Student: The target is an mRNA interferase: MCKRGDIYYVDFGEKAGSEQGGVRPALMVSNNKANKHSPVVTVIPLSARVWKKKYLPTHVQIPLKKSSGLNKPSMALAEQVETLDKTRLGERIGEVLDDMVMEQITVALQIQIGAYAEYN

The starting design is a 72-residue minibinder: MLEEKAKKFFESYAENNVEWAYELNNGGSIDLSDLYEEVIELFKAMGYTDEEIEYYKKFYKAIIEKLLEEFK

Modelled complex:
Amino acid sequence: MCKRGDIYYVDFGEKAGSEQGGVRPALMVSNNKANKHSPVVTVIPLSARVWKKKYLPTHVQIPLKKSSGLNKPSMALAEQVETLDKTRLGERIGEVLDDMVMEQITVALQIQIGAYAEYN
Amino acid sequence: MLEEKAKKFFESYAENNVEWAYELNNGGSIDLSDLYEEVIELFKAMGYTDEEIEYYKKFYKAIIEKLLEEFK
Repeated sequence: MCKRGDIYYVDFGEKAGSEQGGVRPALMVSNNKANKHSPVVTVIPLSARVWKKKYLPTHVQIPLKKSSGLNKPSMALAEQVETLDKTRLGERIGEVLDDMVMEQITVALQIQIGAYAEYN
Repeated sequence: MLEEKAKKFFESYAENNVEWAYELNNGGSIDLSDLYEEVIELFKAMGYTDEEIEYYKKFYKAIIEKLLEEFK
């Protein structure tokens, strides 16, 4: 069973504009009850590219020391959160190992969906 | 209570950023100005007031400086 915090390869395919495309590591962020019972899951793409542009509060750094299966220090892009069918999950390559990193992911998702901002 | 949760969150955020930056630079120099600018954007996105930002900014800076002194 896929679990929240797992890292899978996912083929995001062709994307437009600033969206993350291609085969990328993706972080499972859907809750485990849904992961058990639903045909769909929710993921965030991970990028190993260092960004030259201004930081977004929806970005979460994922150090190698606080994860497994990644080859490079990576960044989760919560603004690119996506729901996909479980059959689109590729190989499970690892997981986030630190509960506080997953809490930072939760805050980033809450920011993305406007849970904090009175001025969204 | 609520303050303690916020401090734990930002302490972990600081640890995460320092570790990530060292990994990107193979232990080389880190530009702290980017780290401070980024956390200010996070405080704003989480709806902190200007007074809270000034308080937690100082807390965050102290944590970053402590971590850099402990470089191993």

How does it sit?

Tutor: The binder's first helix runs from the target's helical patch around Gln104 to the surface around Pro63 and Pro73. Its second helix meets the target's Tyr55, Pro57, Ile111 and Tyr116. Every structure here is modelled, so every binding effect is a prediction. Mutations are always in the binder, the contact partners we name belong to the target, and each step is compared with the parent, the best design so far.

Student: Take Glu23 to Ala, Leu24 to Asn, Glu41 to Arg and Ala45 to Val. Glu23 hydrogen-bonds to the target's Leu64 and Lys65 backbone, Leu24 touches Val50 and Pro73, Glu41 grazes Tyr55, and Ala45 meets Pro57 and Ile111. Does this strengthen binding?

Tutor: No, predicted binding gets far weaker, with no reliable placement. Alanine cannot make those hydrogen bonds, which may contribute.

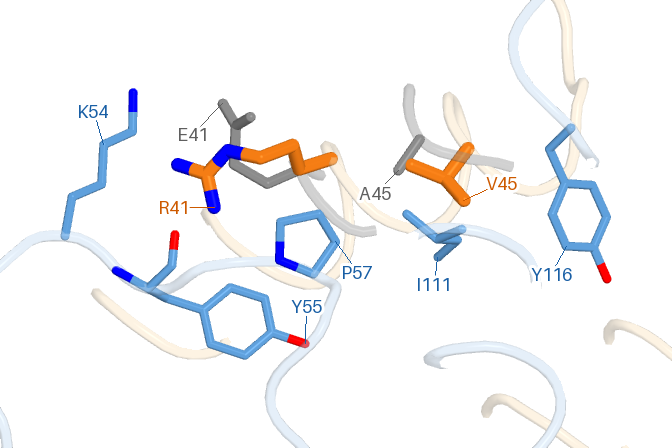
Ala45 to Val and Glu41 to Arg overlaid on the parent's pose near Tyr55 and Pro57, with old side chains gray, new ones orange and target residues blue. The close-ups each come from a single predicted structure, whose polar contacts are dashed; some don't hold up in repeat predictions, and the text doesn't count them.

Student: Next come Tyr13 to Lys, Asn16 to Phe, Leu24 to Val and Leu42 to Asn. Tyr13 hydrogen-bonds to the target's Tyr55, Asn16 to Gln104 and the Gln61 backbone; Leu24 meets Pro73, and Leu42 brushes Pro57. How does this rank?

Tutor: Far below the parent, with no dependable pose predicted. Phenylalanine lacks asparagine's hydrogen-bonding amide, one possible cause among several.

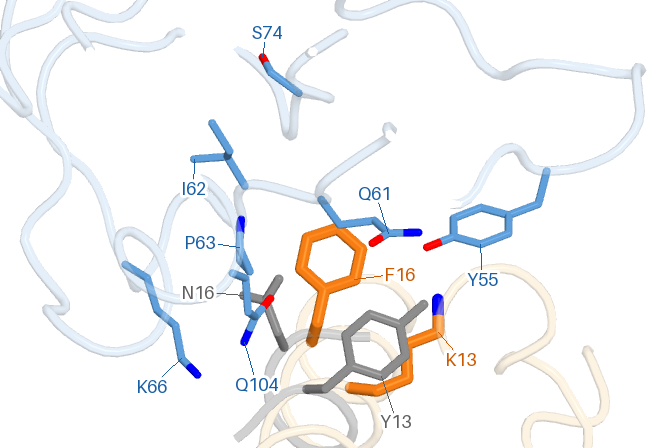
Asn16 to Phe and Tyr13 to Lys, overlaid near the target's Tyr55, Gln61 and Gln104.

Student: Consider Trp20 to Val, Glu23 to Val, Leu24 to Phe and Glu38 to Phe. Trp20 covers the target's Gln61 through Pro63 and Met75, hydrogen-bonding to the Ser74 backbone. Glu23 and Leu24 share Pro73; Glu38 touches Tyr55. Stronger or weaker?

Tutor: Much weaker, it seems, and the pose is uncertain. The valines probably sacrifice both broad packing and hydrogen bonds.

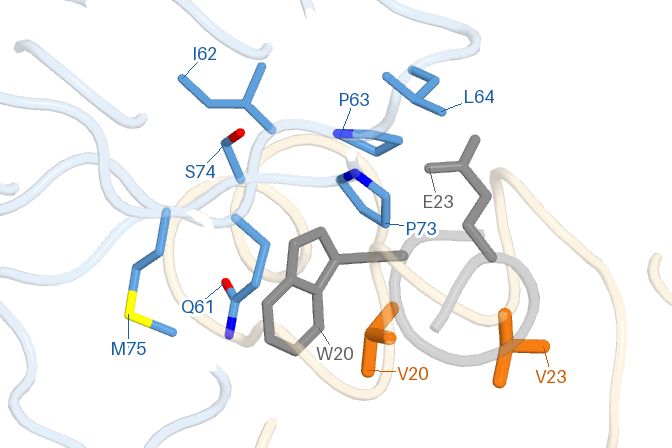
Trp20 to Val and Glu23 to Val, overlaid near the target's Pro63, Leu64 and Met75.

Student: Asn17 skims the target's Gln61, beside the patch under Trp20. Could Asn17 to Gln with Trp20 to Phe cost some grip?

Tutor: No, the predicted grip tightens, and this becomes the parent. Gln17 still only skims Gln61. Phe20 gives up the hydrogen bond and Met75 but packs against Gln61 through Pro63, Pro73 and Ser74. The smaller ring may fit better, though neither mutation is isolated.

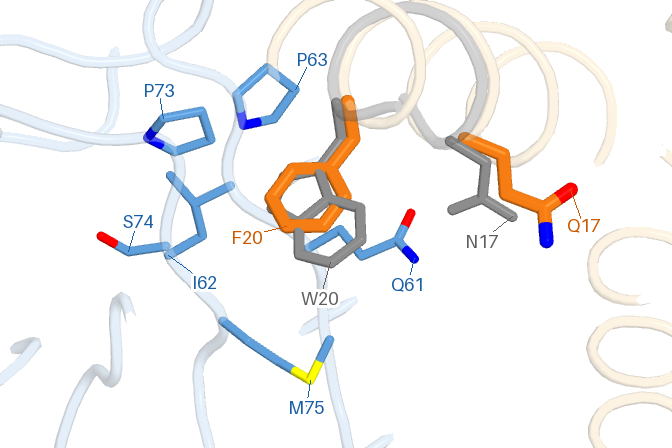
Trp20 to Phe and Asn17 to Gln beside the target's Gln61, Pro63 and Pro73.

Student: Now Glu38 to Ser, Leu42 to Asn, Ala45 to Tyr and Met46 to Trp. Glu38 touches the target's Tyr55, Leu42 brushes it, Ala45 meets Pro57, Ile111 and Tyr119, and Met46 meets Val107 and Tyr116. Which way does binding move?

Tutor: Sharply downward, in the prediction. Asn42 bonds to the Tyr55 backbone, but Tyr45 finds no lasting contact, Trp46 moves to Pro57 and Ile111, and Tyr13 loses its hydrogen bond. The rings may be too bulky.

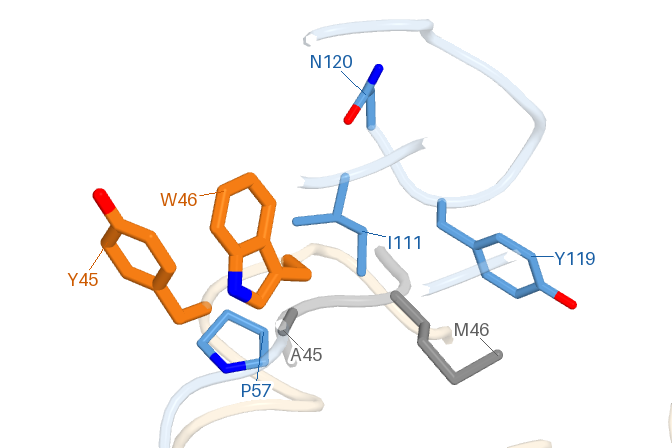
Met46 to Trp and Ala45 to Tyr near the target's Pro57 and Ile111, with the old binder overlaid on the new pose.

Student: Is Glu38 to Met with Met46 to Tyr favourable? The originals touch the target's Tyr55, and Val107 and Tyr116, respectively.

Tutor: Strongly unfavourable, as modelled. Met38 adds Gln61, but Tyr46 keeps only Val107, and Glu41 leaves Tyr55. Flexible methionine may suit position 46 better than a rigid ring.

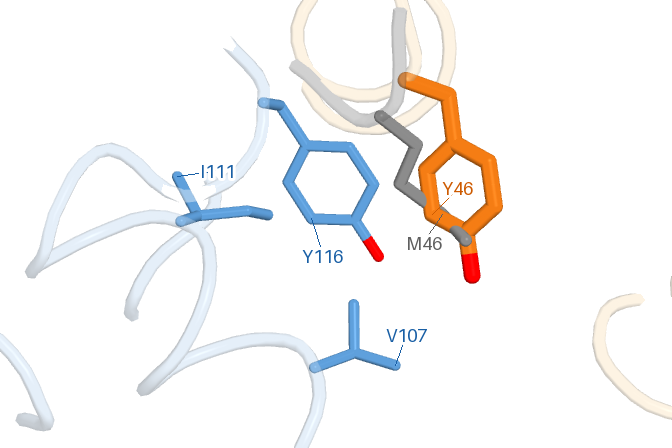
Met46 to Tyr beside the target's Val107, Ile111 and Tyr116.

Student: Try Tyr13 to Pro, Phe20 to Trp, Glu23 to Lys and Leu24 to Phe. Tyr13 bonds to the target's Tyr55, while the others surround Pro73. Does binding strengthen?

Tutor: No, it is predicted to weaken greatly, leaving no trustworthy pose. Proline can disrupt a helix, and lysine cannot accept hydrogen bonds from the target's backbone as glutamate can.

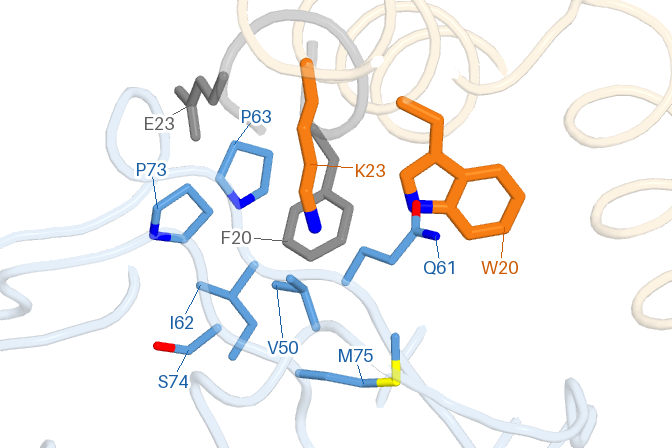
Phe20 to Trp and Glu23 to Lys, overlaid near the target's Pro63 and Pro73.

Student: How about Lys8 to Thr, Phe9 to Trp, Asn16 to Tyr and Glu23 to Tyr? Lys8 grazes the target's Met100, Phe9 rests on Glu103, Gln104 and Val107, and Asn16 and Glu23 bond to its backbone. Where does this rank?

Tutor: Far below the parent by prediction, without a settled pose. Large rings plausibly disturb both hydrogen-bonding sites.

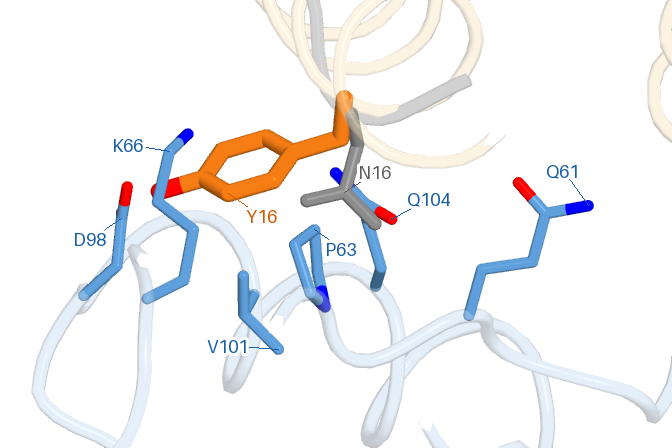
Asn16 to Tyr, overlaid near the target's Gln61, Pro63 and Gln104.

Student: Then Phe9 to Asn, Leu42 to Tyr, Met46 to Tyr and Gly47 to Ala. Phe9 and Met46 share the target's Val107; Leu42 brushes Ile111, and Gly47 brushes Tyr116. A stronger or weaker candidate?

Tutor: Far weaker, it seems; no convincing complex is predicted. Both nonpolar contacts with Val107 are altered together, which may explain it.

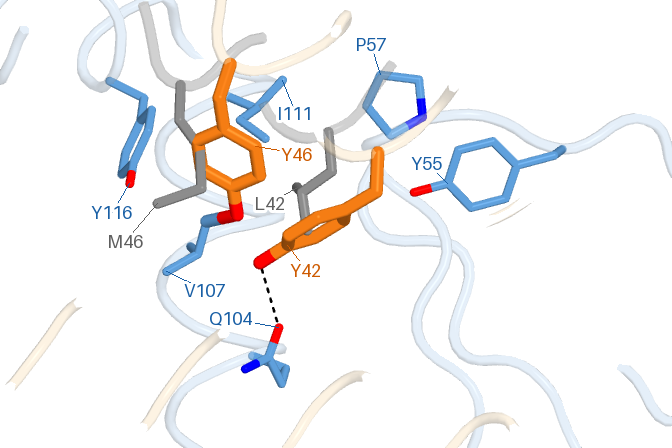
Met46 to Tyr and Leu42 to Tyr near the target's Val107 and Ile111.

Student: Glu41 leans on the target's Tyr55, and Ala62 lies off the interface. Could Glu41 to Ile with Ala62 to Pro loosen the grip?

Tutor: No, the predicted grip stays about as before, so the parent remains. Ile41 keeps Tyr55 and adds Pro57, while Pro62 stays clear of the target. The acid at 41 appears dispensable.

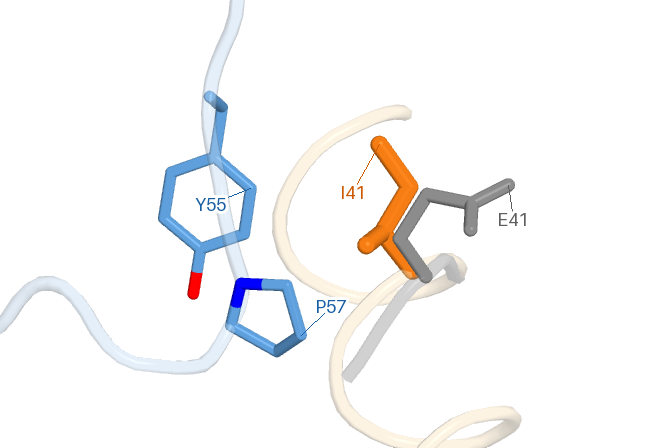
Glu41 to Ile beside the target's Tyr55 and Pro57.

Student: Take Tyr13 to Gln, Glu38 to Phe, Glu41 to Tyr and Tyr48 to Asn. The first three contact the target's Tyr55; Tyr48 grazes Glu118. Which way does this push binding?

Tutor: Steeply downward, as computed. Phe38 keeps Tyr55, but Tyr41 shifts to Pro57 and Tyr119, Asn48 loses touch, and Gln13 merely brushes Gln104. Thinner packing around Tyr55 and Gln104 could be responsible.

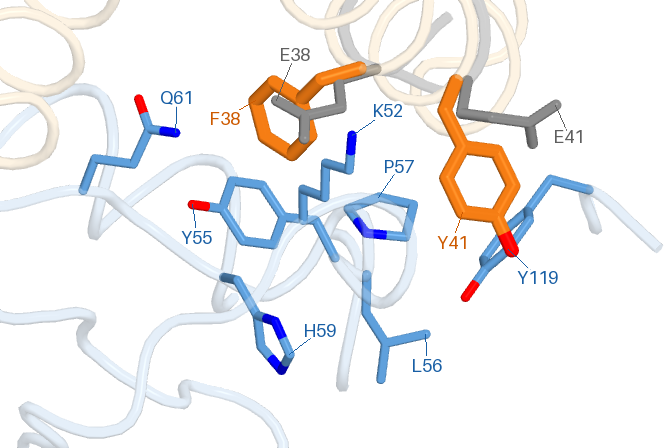
Glu38 to Phe and Glu41 to Tyr near the target's Tyr55, Pro57 and Tyr119.

Student: Phe9 covers the target's Glu103, Gln104 and Val107; Ala45 sits against Pro57, Ile111 and Tyr119. Is Phe9 to Gly with Ala45 to Leu favourable?

Tutor: It is predicted to be very unfavourable. The binder shifts: Gly9 only grazes Met100, and Leu45 moves to Val107, Ile111 and Tyr116. New bonds to Lys66 appear, but those to Tyr55 and the Gln61 backbone vanish. Removing a ring while enlarging a snug residue probably unseats it.

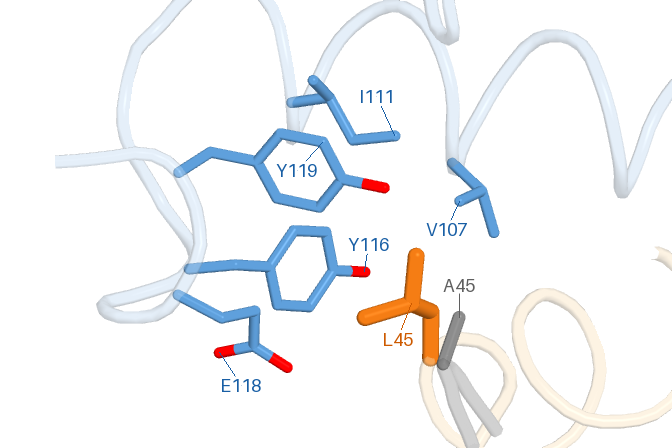
Ala45 to Leu near the target's Ile111 and Tyr116, with the old binder overlaid on the new pose.

Student: Does Tyr13 to Leu with Tyr48 to Lys strengthen binding? Tyr13 contacts the target's Tyr55 and Gln104; Tyr48 scarcely reaches Glu118.

Tutor: No, predicted binding gets weaker. Lys48 makes no lasting contact, and Leu13 keeps Gln104 but loses Tyr55, perhaps for lack of reach.

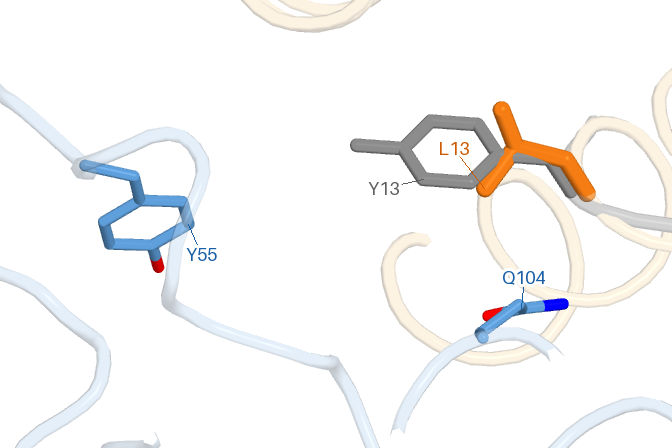
Tyr13 to Leu beside the target's Tyr55 and Gln104.

Student: Next are Phe9 to Ser, Glu19 to Asp, Leu24 to Ile and Leu42 to Val. Phe9 meets the target's Val107, Glu19 Pro63 and Lys65, and Leu24 Val50 and Pro73; Leu42 brushes Pro57. How does it rank?

Tutor: Far below the parent, in the prediction. Asp19 forms salt bridges with Lys65 and Lys66, Ile24 keeps its partners, and Val42 packs against Pro57. But Ser9 loses contact, and Tyr13 and Glu41 release Tyr55. Charge pairing apparently cannot offset those losses.

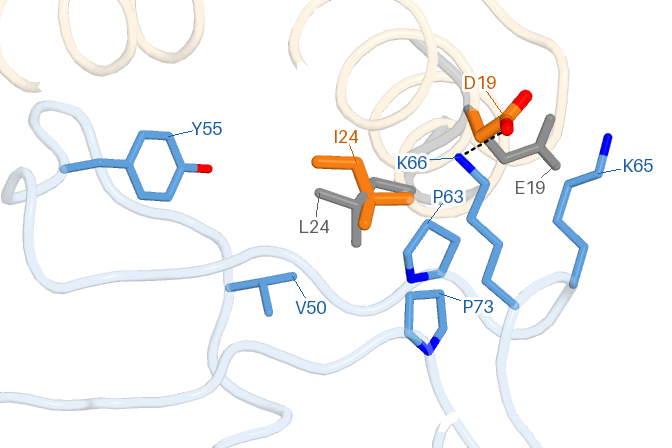
Glu19 to Asp and Leu24 to Ile near the target's Lys65, Lys66 and Pro73.

Student: Glu38 and Glu41 both rest on the target's Tyr55. Would Glu38 to Asn with Glu41 to Ile be stronger or weaker?

Tutor: Neither; predicted binding is about equivalent, and the parent stays. Both keep Tyr55, Ile41 adds Pro57, and Gln17 bonds to Gln61. Neither position seems to need its charge.

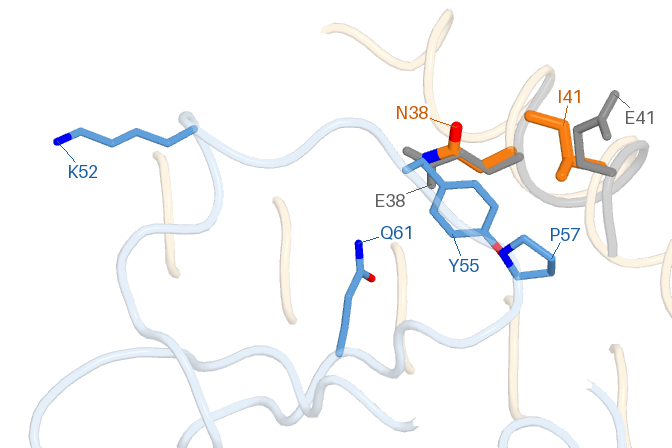
Glu41 to Ile and Glu38 to Asn near the target's Tyr55 and Pro57.

Student: Consider Ser12 to Gly, Tyr13 to Phe, Leu67 to Ala and Lys72 to Gln. Ser12 touches the target's Met100, Tyr13 bonds to Tyr55 and packs against Gln104, and the others lie off the interface. Could this cost grip?

Tutor: No, the modelled grip tightens, making this the parent. Phe13 packs against Tyr55 and Gln104, Gly12 only brushes the target, and Phe20 gains Met75. Positions 67 and 72 stay clear. The ring at 13 likely matters more than its hydroxyl, though no single mutation can take the credit.

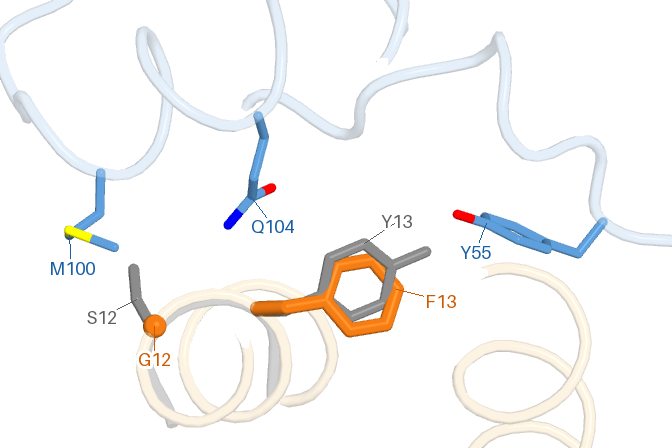
Tyr13 to Phe and Ser12 to Gly beside the target's Tyr55, Met100 and Gln104.

Student: Now Glu15 to Met, Leu24 to Pro, Glu38 to Gln and Ala45 to Met. Glu15 grazes the target's Lys66, Leu24 meets Val50 and Pro73, Glu38 Tyr55, and Ala45 Pro57, Ile111 and Tyr119. Which direction?

Tutor: Downward, by prediction. Gln38 keeps Tyr55, but Met15 and Pro24 lose contact, Met45 drops Tyr119, and Glu23 leaves Pro73. Proline may distort that end of the helix.

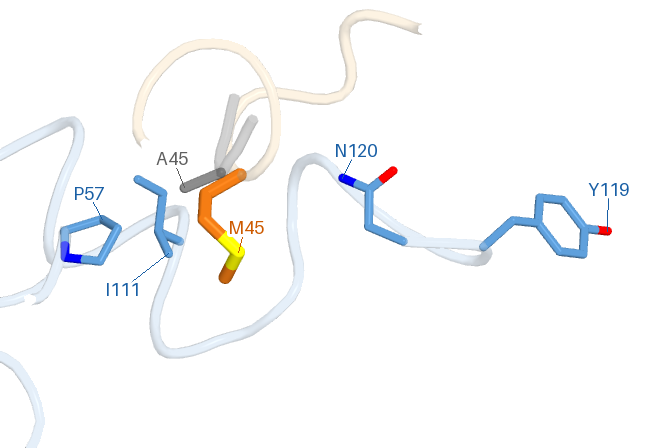
Ala45 to Met near the target's Pro57, Ile111 and Tyr119.

Student: Are Glu11 to Arg, Glu19 to Ile, Asn25 to Gly and Glu65 to Lys favourable together? Only Glu19 touches the target, at Pro63 and Lys65.

Tutor: They look neutral in the prediction, so the parent stands. Ile19 keeps both partners and the others stay clear, suggesting position 19 needs no charge.

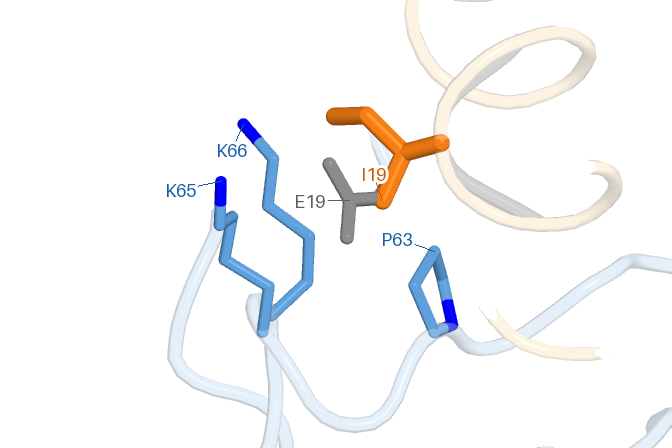
Glu19 to Ile beside the target's Pro63, Lys65 and Lys66.

Student: Which design is best overall?

Tutor: The one carrying Gly12, Phe13, Gln17, Phe20, Ala67 and Gln72, predicted to bind far better than the start, with a confidently modelled interface: MLEEKAKKFFEGFAENQVEFAYELNNGGSIDLSDLYEEVIELFKAMGYTDEEIEYYKKFYKAIIEKALEEFQ

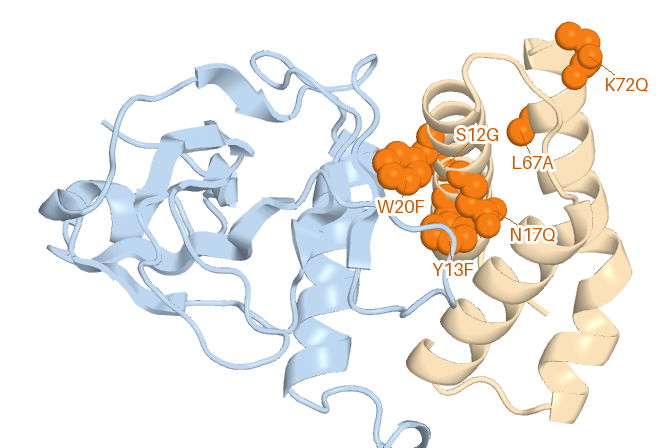
The final complex, with the target pale blue, the binder pale orange and changed side chains as orange spheres.

Student: So what does this target want?

Tutor: The predictions favor phenylalanines along the binder's first helix: position 9 on the target's Gln104 and Val107, 13 against Tyr55 and Gln104, and 20 between Pro63 and Pro73. They favor keeping Asn16 and Glu23 to hydrogen-bond with the target's backbone, and nonpolar Leu24 against Val50. On the second helix, small Ala45 and flexible Met46 suit the patch around the target's Ile111 and Tyr116, while binder positions 19, 38 and 41 tolerate some uncharged replacements. Avoid shrinking position 9, losing the ring at 13, enlarging 45 or 46, and putting proline in the first helix, remembering that these warnings come from mutations made in combination.